The target was a 2'-5' RNA ligase from the Parcubacteria group, or possibly one domain of that protein.

Target sequence: MNKQNIGYITANFLEKEKIEIINWSKIINNKDLYFAKKDGKIDGGNVTGDLHLTLFYGFDEDKINKNYIEKIINNVNLGSIEIGDMSTFSFPGQEYKVLYLAIKDNEGRIKECHEELKNLPHFAEYQKFKFTPHVAIAFLKKEFDETIVTYNGPRFLHIKKIVYHSKGKTIS

The site lay along an exposed strand and its neighbouring loops, where aromatic side chains were bordered by lysines. It was faced by a 65-residue minibinder.

Starting binder sequence: GYEIYPKAFYNPETGKVRVLFLLFNYDDDDDDDEPEVLFEEEYDEDENVDIEELIEDFFRVFLGF

In silico complex, binder last:
Amino acid sequence: MNKQNIGYITANFLEKEKIEIINWSKIINNKDLYFAKKDGKIDGGNVTGDLHLTLFYGFDEDKINKNYIEKIINNVNLGSIEIGDMSTFSFPGQEYKVLYLAIKDNEGRIKECHEELKNLPHFAEYQKFKFTPHVAIAFLKKEFDETIVTYNGPRFLHIKKIVYHSKGKTIS
Amino acid sequence: GYEIYPKAFYNPETGKVRVLFLLFNYDDDDDDDEPEVLFEEEYDEDENVDIEELIEDFFRVFLGF
Repeated sequence: MNKQNIGYITANFLEKEKIEIINWSKIINNKDLYFAKKDGKIDGGNVTGDLHLTLFYGFDEDKINKNYIEKIINNVNLGSIEIGDMSTFSFPGQEYKVLYLAIKDNEGRIKECHEELKNLPHFAEYQKFKFTPHVAIAFLKKEFDETIVTYNGPRFLHIKKIVYHSKGKTIS
Repeated sequence: GYEIYPKAFYNPETGKVRVLFLLFNYDDDDDDDEPEVLFEEEYDEDENVDIEELIEDFFRVFLGF
């Protein structure tokens, strides 16, 4: 199967708010984080250093008009981002679970943005998953009891920048 | 916390395989609630669906990488 030239869009947050979440996340000990070796590199663990909200994944970069994307990005107004519950998800048989913060999207602005972006050229297979706005915090060992961790970071986040990312083509 | 269960069902009348990702909430004691569906798609039986590839796609979409 040939790989695709894929684009995606994320929202980043004010540095002060990102730093507050990073500092809070340090209550999770390294021994309870899950790390995997991939191509000689350590992957996983605490991911708050790349704190973001994914707005859309799977643009067909070969068909996308970059100037039009920039116009859309410049006109996006997500307002204040309300943090919901902290939770985890996992798949059966995996040795890790993902710790994340849910987003409440009370005014529906995030979902509306996502649906508007869906009108742009994209690979349909990535849109078969239910859109669930969230912010990933860490990969945890599956046996760690995350109920002993209480989220004590900002209850509202504010967008610093919305960024288009290119993954480039890969050979499968 | 949640656990996501991939399931596949074959329909002999249509010759199609229906693949679902079912979200179970282990924090909720009420097991009468139906699980939330995060993914649902039908494939022809000869498409040789790879569930592991679908899980990787979920992570790409969810984590944005």

The binder's first strand paired with the target's backbone at Thr88 and Ser90. Its helix lay across the target's Phe89, Phe91 and Phe129, and its third strand ran past the target's Lys128 and Lys130. All structures and effects on binding described here came from computation, not experiment. Each round was compared with the working design, the best sequence up to that point.

Round 1 put arginine in place of the binder's Tyr5 and aspartate in place of its Phe62. With these mutations, binding was predicted to be far poorer. Tyr5 had rested on the target's Pro92, while Phe62 had lain against the target's Phe89 and His134, hydrogen-bonding to the histidine through its backbone. The variant could not be placed reliably. A carboxylate beside those rings may have been costly, but this round could not separate the two mutations.

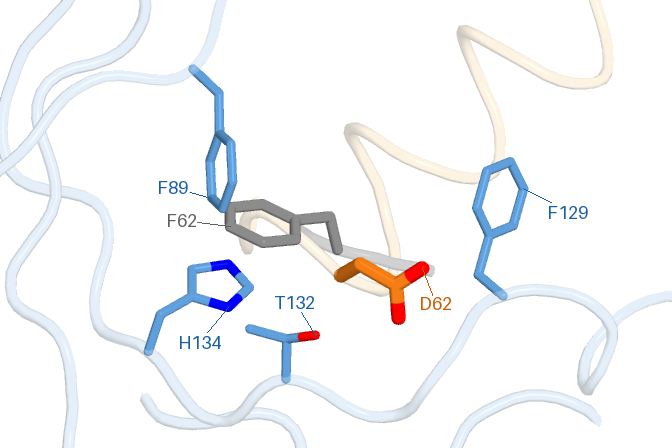
Aspartate (orange) in place of binder Phe62 (gray), with the target's Phe89, Phe129, Thr132 and His134 in blue. Each close-up shows one of several predicted models, with close polar atoms joined by dashes; the description keeps to bonds found in a majority of the models.

In round 2, the variant with glutamate in place of the binder's Asp57 was expected to associate much less readily than the working design. The aspartate had sat against the target's Tyr126 and Phe129, and no dependable complex emerged with glutamate. The extra methylene might have carried the negative charge too near the target's Glu125, though that was conjecture.

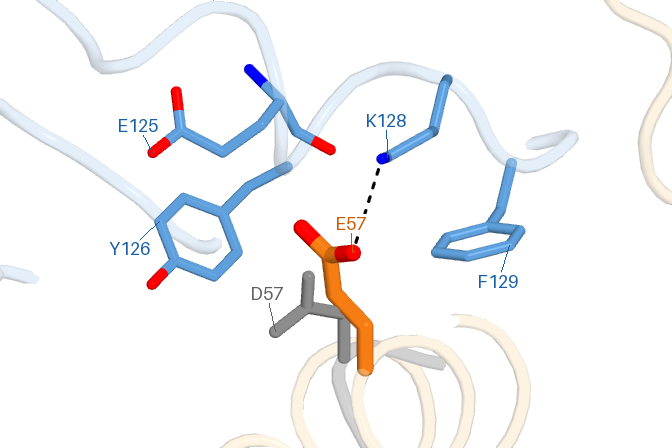
Glutamate in place of binder Asp57, near the target's Glu125, Tyr126, Lys128 and Phe129.

Round 3, aspartate in place of the binder's Glu41, amounted to a predicted improvement. Both residues lay against the target's Lys128 from the third strand and formed a salt bridge with it, so the contacts did not explain the gain. A shorter side chain may give up less freedom on pairing. The mutation joined the working design.

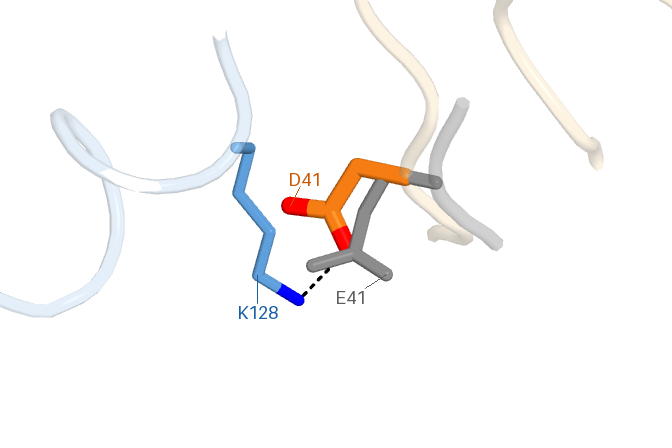
Aspartate in place of binder Glu41, beside the target's Lys128.

With proline in place of the binder's Leu63 in round 4, modelled binding became far poorer. At the end of the helix, the leucine had touched the target's Phe139 and made a backbone hydrogen bond to the target's His52. Proline lacks an amide hydrogen and restricts the backbone, so it may have distorted this turn. No convincing arrangement of the complex was found.

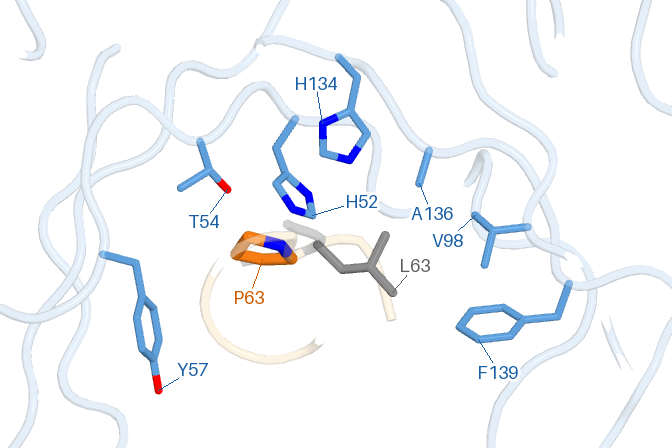
Proline in place of binder Leu63, among target residues including His52, His134 and Phe139.

The round 5 variant, with tyrosine in place of the binder's Phe39, was predicted to associate about as readily as the working design. Either ring lay against the target's Lys128 and Phe129, and the added hydroxyl apparently contributed little. Phenylalanine was retained.

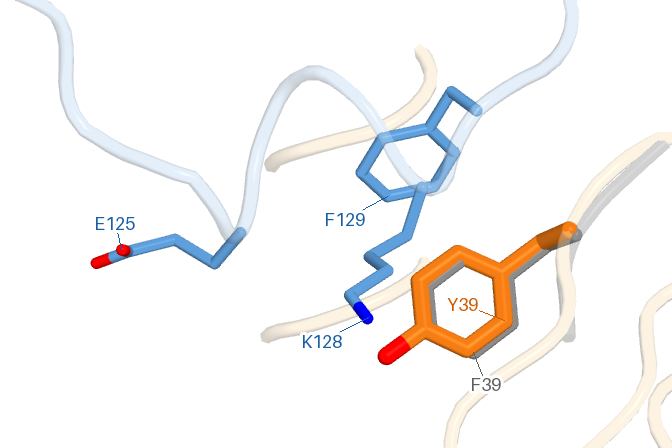
Tyrosine in place of binder Phe39, with the target's Glu125, Lys128 and Phe129.

Leucine in place of the binder's Phe59, in round 6, was computed to be a neutral change and was not adopted. From the helix, the phenylalanine had reached the target's Phe89, Phe91 and Tyr96, whereas leucine reached only Phe89. Elsewhere, the binder's Phe62 gained contact with the target's Tyr100, and the binder's Phe21 lost the target's Phe129. A smaller hydrophobic side chain seemed sufficient, perhaps because its neighbours adjusted.

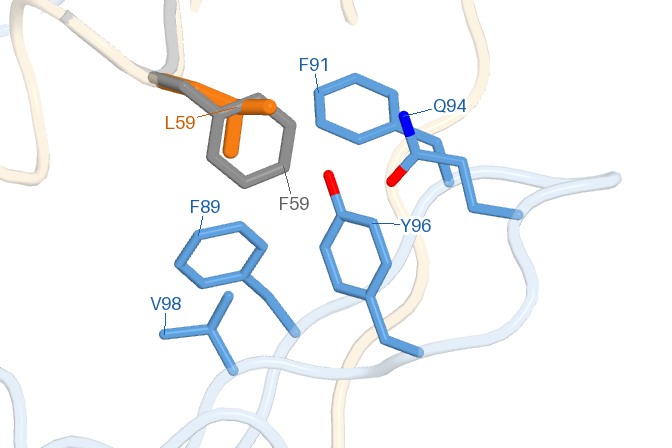
Leucine in place of binder Phe59, facing the target's Phe89, Phe91, Gln94, Tyr96 and Val98.

When round 7 put valine in place of the binder's Phe65, predicted binding was comparable. In the working design this terminal residue only grazed the target's Tyr8 and Tyr57, and valine did likewise, so there was probably little to lose. The binder's Phe62 again picked up the target's Tyr100, without evident benefit. Phe65 stayed.

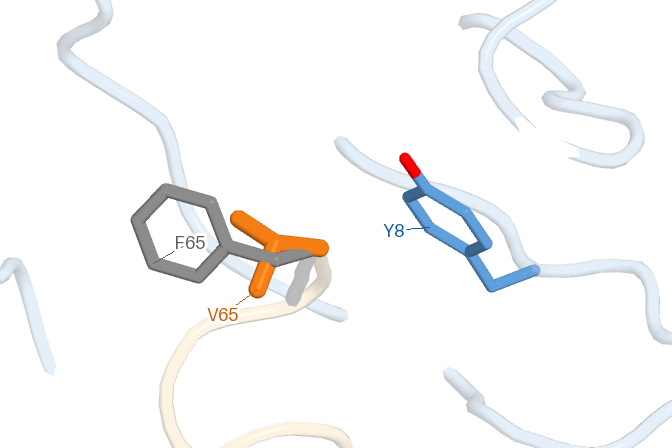
Valine in place of binder Phe65, near the target's Tyr8.

Round 8 placed methionine at the same position, and this variant was expected to associate about as well as the working design. A backbone hydrogen bond to the target's Lys167 replaced the glancing contacts. The starting design had shown that bond with phenylalanine, which suggested a mobile chain end with little side-chain preference. Methionine was not kept.

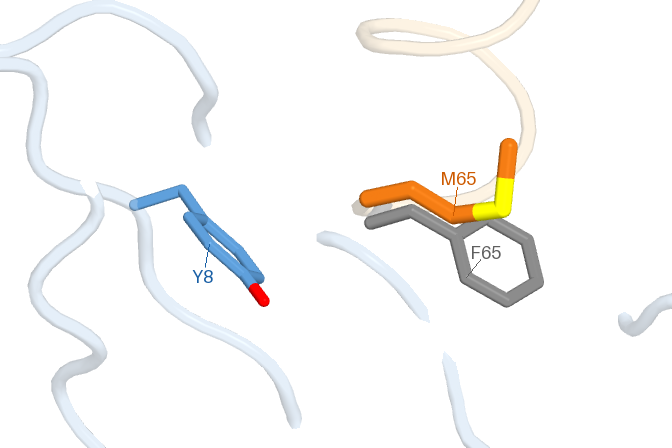
Methionine in place of binder Phe65, near the target's Tyr8.

For round 9, arginine in place of the binder's Phe62, the predicted result was an improvement. Arginine preserved the packing against the target's Phe89 and His134 and the backbone hydrogen bond to His134, while the binder's Phe21 lost touch with the target's Phe129. These contacts left the gain unexplained. Arginine's long stem and flat, positive tip can lie against aromatic rings, however, which the short aspartate of round 1 was poorly suited to do. Arg62 was carried forward.

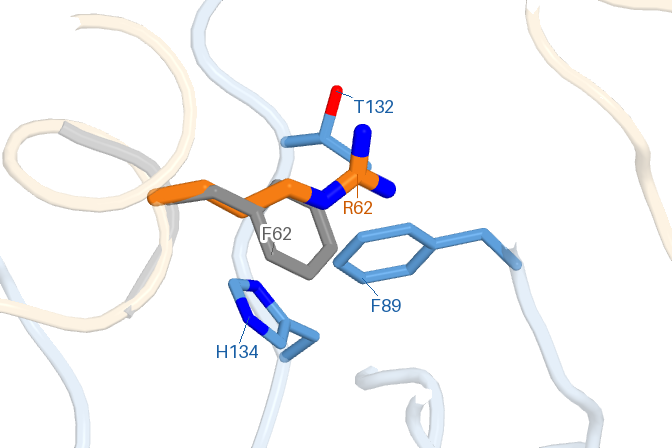
Arginine in place of binder Phe62, with the target's Phe89, Thr132 and His134.

With threonine in place of the binder's Phe21 and leucine in place of its Tyr26, round 10 was likely to bind far more poorly. Phe21, on the second strand, had met the target's Phe91, whereas Tyr26, in a loop, had only brushed the target's Thr88, Lys97 and Glu146. The complex became uncertain. Losing the Phe21 ring was the more plausible cause, although neither mutation was tested alone.

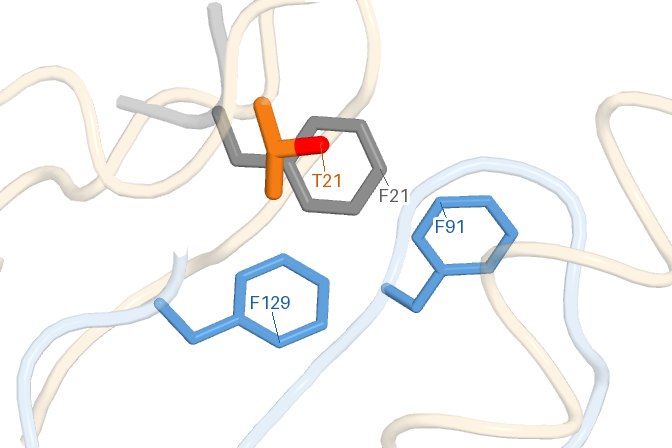
Threonine in place of binder Phe21, near the target's Phe91 and Phe129.

In round 11, glutamine in place of the binder's Glu3 gave a variant modelled to associate about as readily as the working design. The glutamate had leaned on the target's Pro92 and formed a salt bridge with the target's Lys142. Glutamine merely skimmed that lysine and the target's Ser90. The ion pair therefore appeared dispensable, as solvent-exposed ones often are. Glu3 remained.

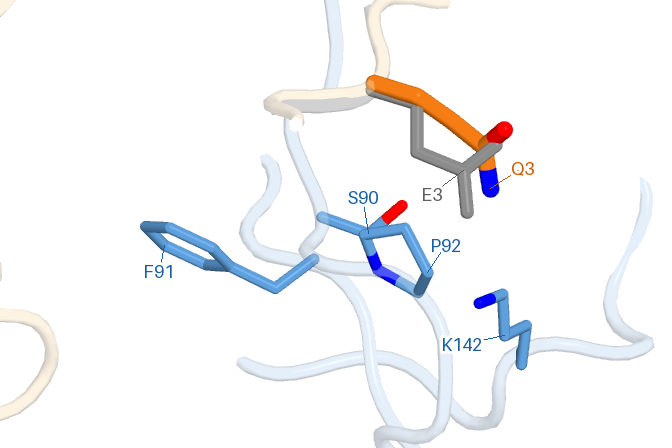
Glutamine in place of binder Glu3, with the target's Ser90, Phe91, Pro92 and Lys142.

Round 12 combined threonine in place of the binder's Phe39 with phenylalanine in place of its Ile55, and was a large predicted setback. Phe39 had covered the target's Lys128 and Phe129, and Ile55, in the helix, had touched the target's Phe91. No trustworthy binding mode remained. Threonine may have left a gap, or the new ring may have crowded the interface, or both.

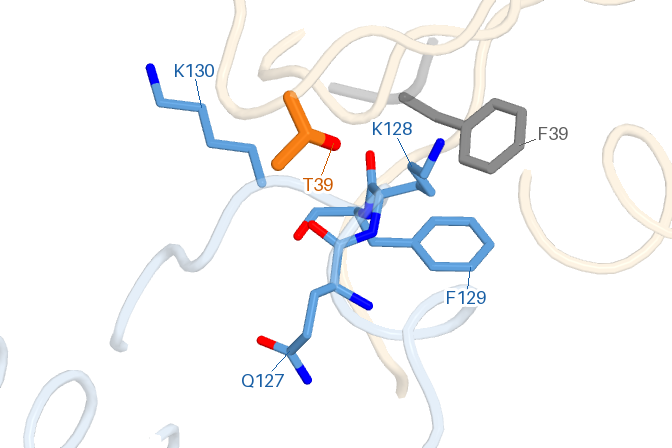
Threonine in place of binder Phe39, overlaid on the working design's pose beside the target's Gln127, Lys128, Phe129 and Lys130.

Once round 13 had put isoleucine in place of the binder's Phe21 and glutamine in place of its Phe59, expected binding was far poorer. Both rings had contacted the target's Phe91, and Phe59 had also met the target's Phe89 and Tyr96. The variant found no well-defined position. Since leucine had been tolerated at 59, the trouble could have been glutamine's polarity, the loss of the ring at 21, or their combination.

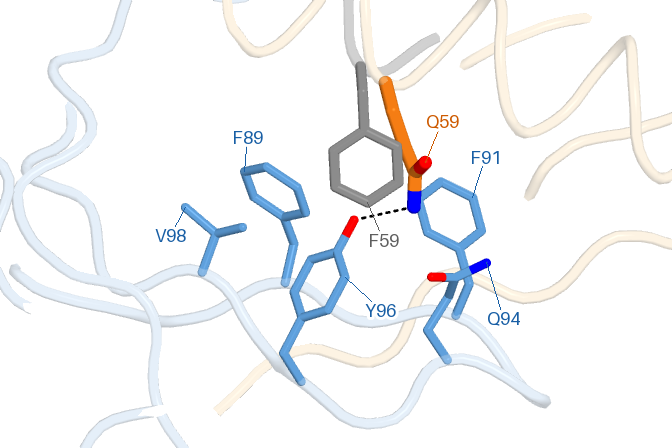
Glutamine in place of binder Phe59, facing the target's Phe89, Phe91, Gln94, Tyr96 and Val98.

The round 14 variant, with phenylalanine in place of the binder's Tyr10, was predicted to associate much as the working design did. Neither residue made lasting contact with the target from this part of the first strand, so the hydroxyl presumably mattered little. The tyrosine stayed.

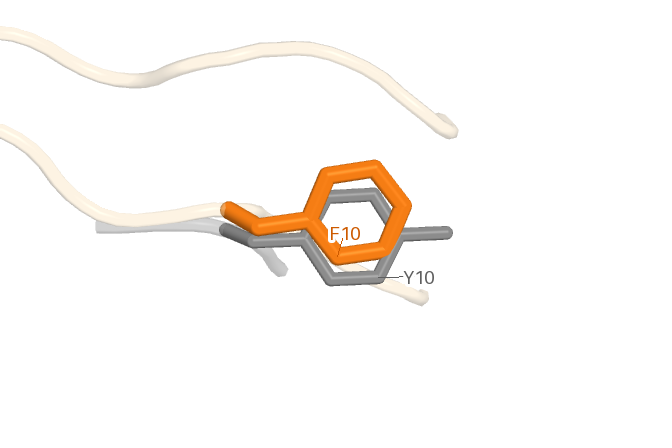
Phenylalanine in place of binder Tyr10, with no target residue close enough to be drawn.

Methionine in place of the binder's Asp57 made round 15 a neutral change in predicted binding, and it was set aside. Methionine kept the contacts with the target's Tyr126 and Phe129 and also reached the target's Glu125. Length alone was thus unlikely to explain round 2. A long side chain seemed acceptable here if it did not bring a negative charge toward that glutamate.

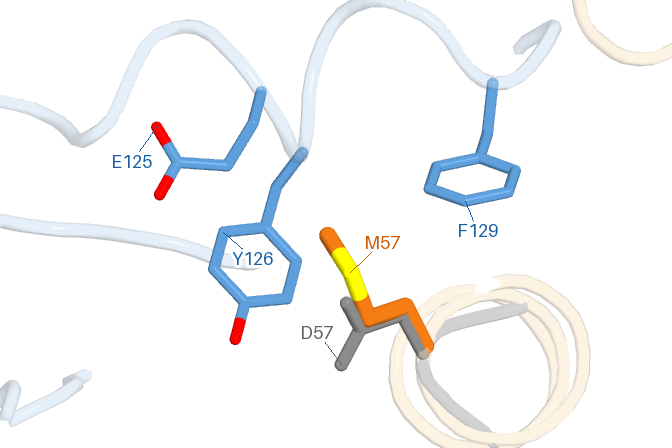
Methionine in place of binder Asp57, with the target's Glu125, Tyr126 and Phe129.

With asparagine in place of the binder's Asp32 in round 16, computed binding was comparable. This position lay in an acidic loop and had no persistent contact with the target before or after, which probably explained why its charge mattered so little. The working design was unchanged.

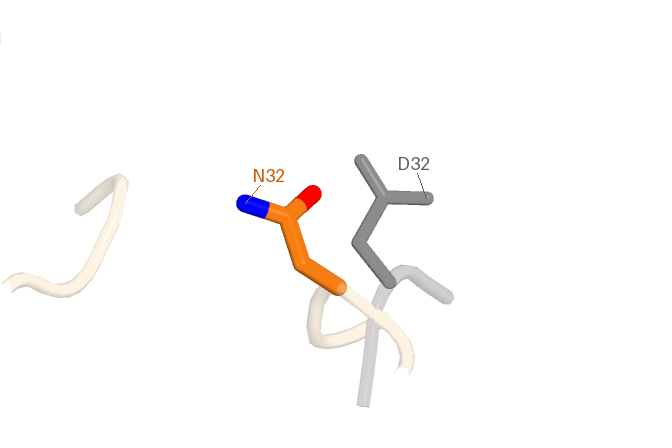
Asparagine in place of binder Asp32, with no target residue near enough to show.

In round 17, the variant with arginine in place of the binder's Ile4 was expected to associate far less readily. The isoleucine had nestled against the target's Phe89 and Phe91 while its backbone paired with the target's Ser90. No credible complex was obtained with arginine. Burying a long, charged side chain there may have disrupted both the hydrophobic packing and the strand pairing.

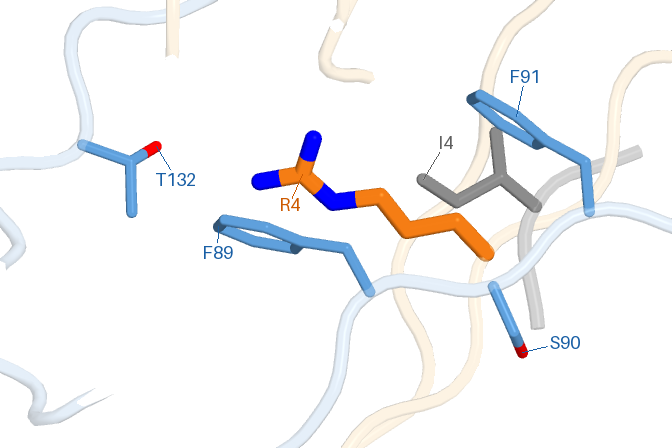
Arginine in place of binder Ile4, with the target's Phe89, Ser90, Phe91 and Thr132.

Round 18 put arginine in place of the binder's Tyr5 and tyrosine in place of its Phe39, for a predicted improvement, and both were kept. Arg5 made only slight contact with the target's Pro92, on which Tyr5 had rested, and Tyr39 preserved the packing against the target's Lys128 and Phe129. The binder's Glu3 lost its salt bridge to the target's Lys142. None of this explained the gain. Tyr39 alone had been neutral, but in an earlier design, so neither mutation could take sole credit. The tolerance of Arg5 did point to Asp62 as the likelier problem in round 1.

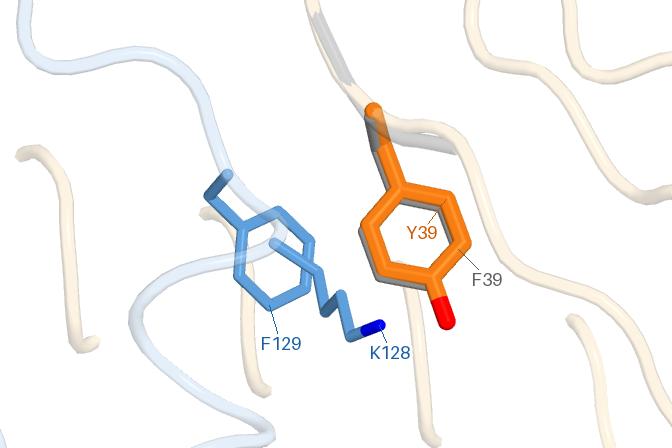
Tyrosine in place of binder Phe39, beside the target's Lys128 and Phe129.

The round 18 design was the best overall, carrying Arg5, Tyr39, Asp41 and Arg62. It was predicted to bind far better than the starting design, with a confidently modelled interface in which Arg62 also hydrogen-bonded to the target's Thr132.

Final binder sequence: GYEIRPKAFYNPETGKVRVLFLLFNYDDDDDDDEPEVLYEDEYDEDENVDIEELIEDFFRVRLGF

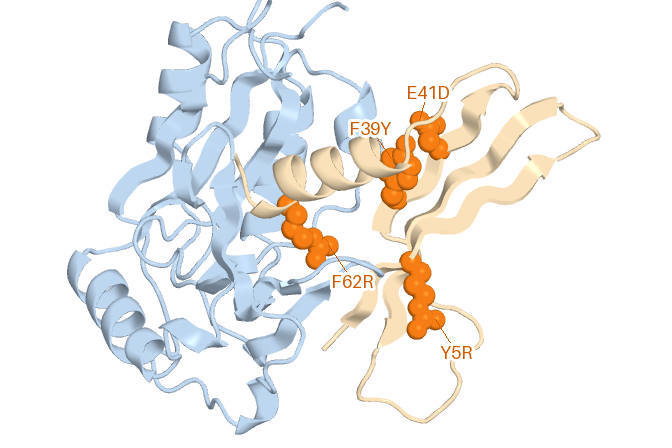
The whole final complex, with the target in pale blue, the binder in pale orange and the side chains that differ from the start as orange spheres.

Taken together, the predictions favored a binder that paired its first strand with the target's Thr88 and Ser90 and covered the target's Phe89, Phe91 and Phe129 with hydrophobic side chains. Binder positions 4, 21, 55, 58, 59 and 61 supplied that cover, with isoleucine suiting 4 and either phenylalanine or leucine suiting 59. Toward the target's Lys128, the predictions favored aspartate at binder position 41 and an aromatic ring at 39. Beside the target's His134 they favored arginine at binder position 62, followed by leucine at 63. Binder positions 3, 10, 32 and 65 tolerated the substitutions tried.

The mutations to avoid, on these predictions, were arginine at binder position 4, glutamate at 57 and proline at 63. Aspartate at 62, loss of the ring at 21 or 39, phenylalanine at 55 and glutamine at 59 were also suspect, although each had been tested only alongside another mutation.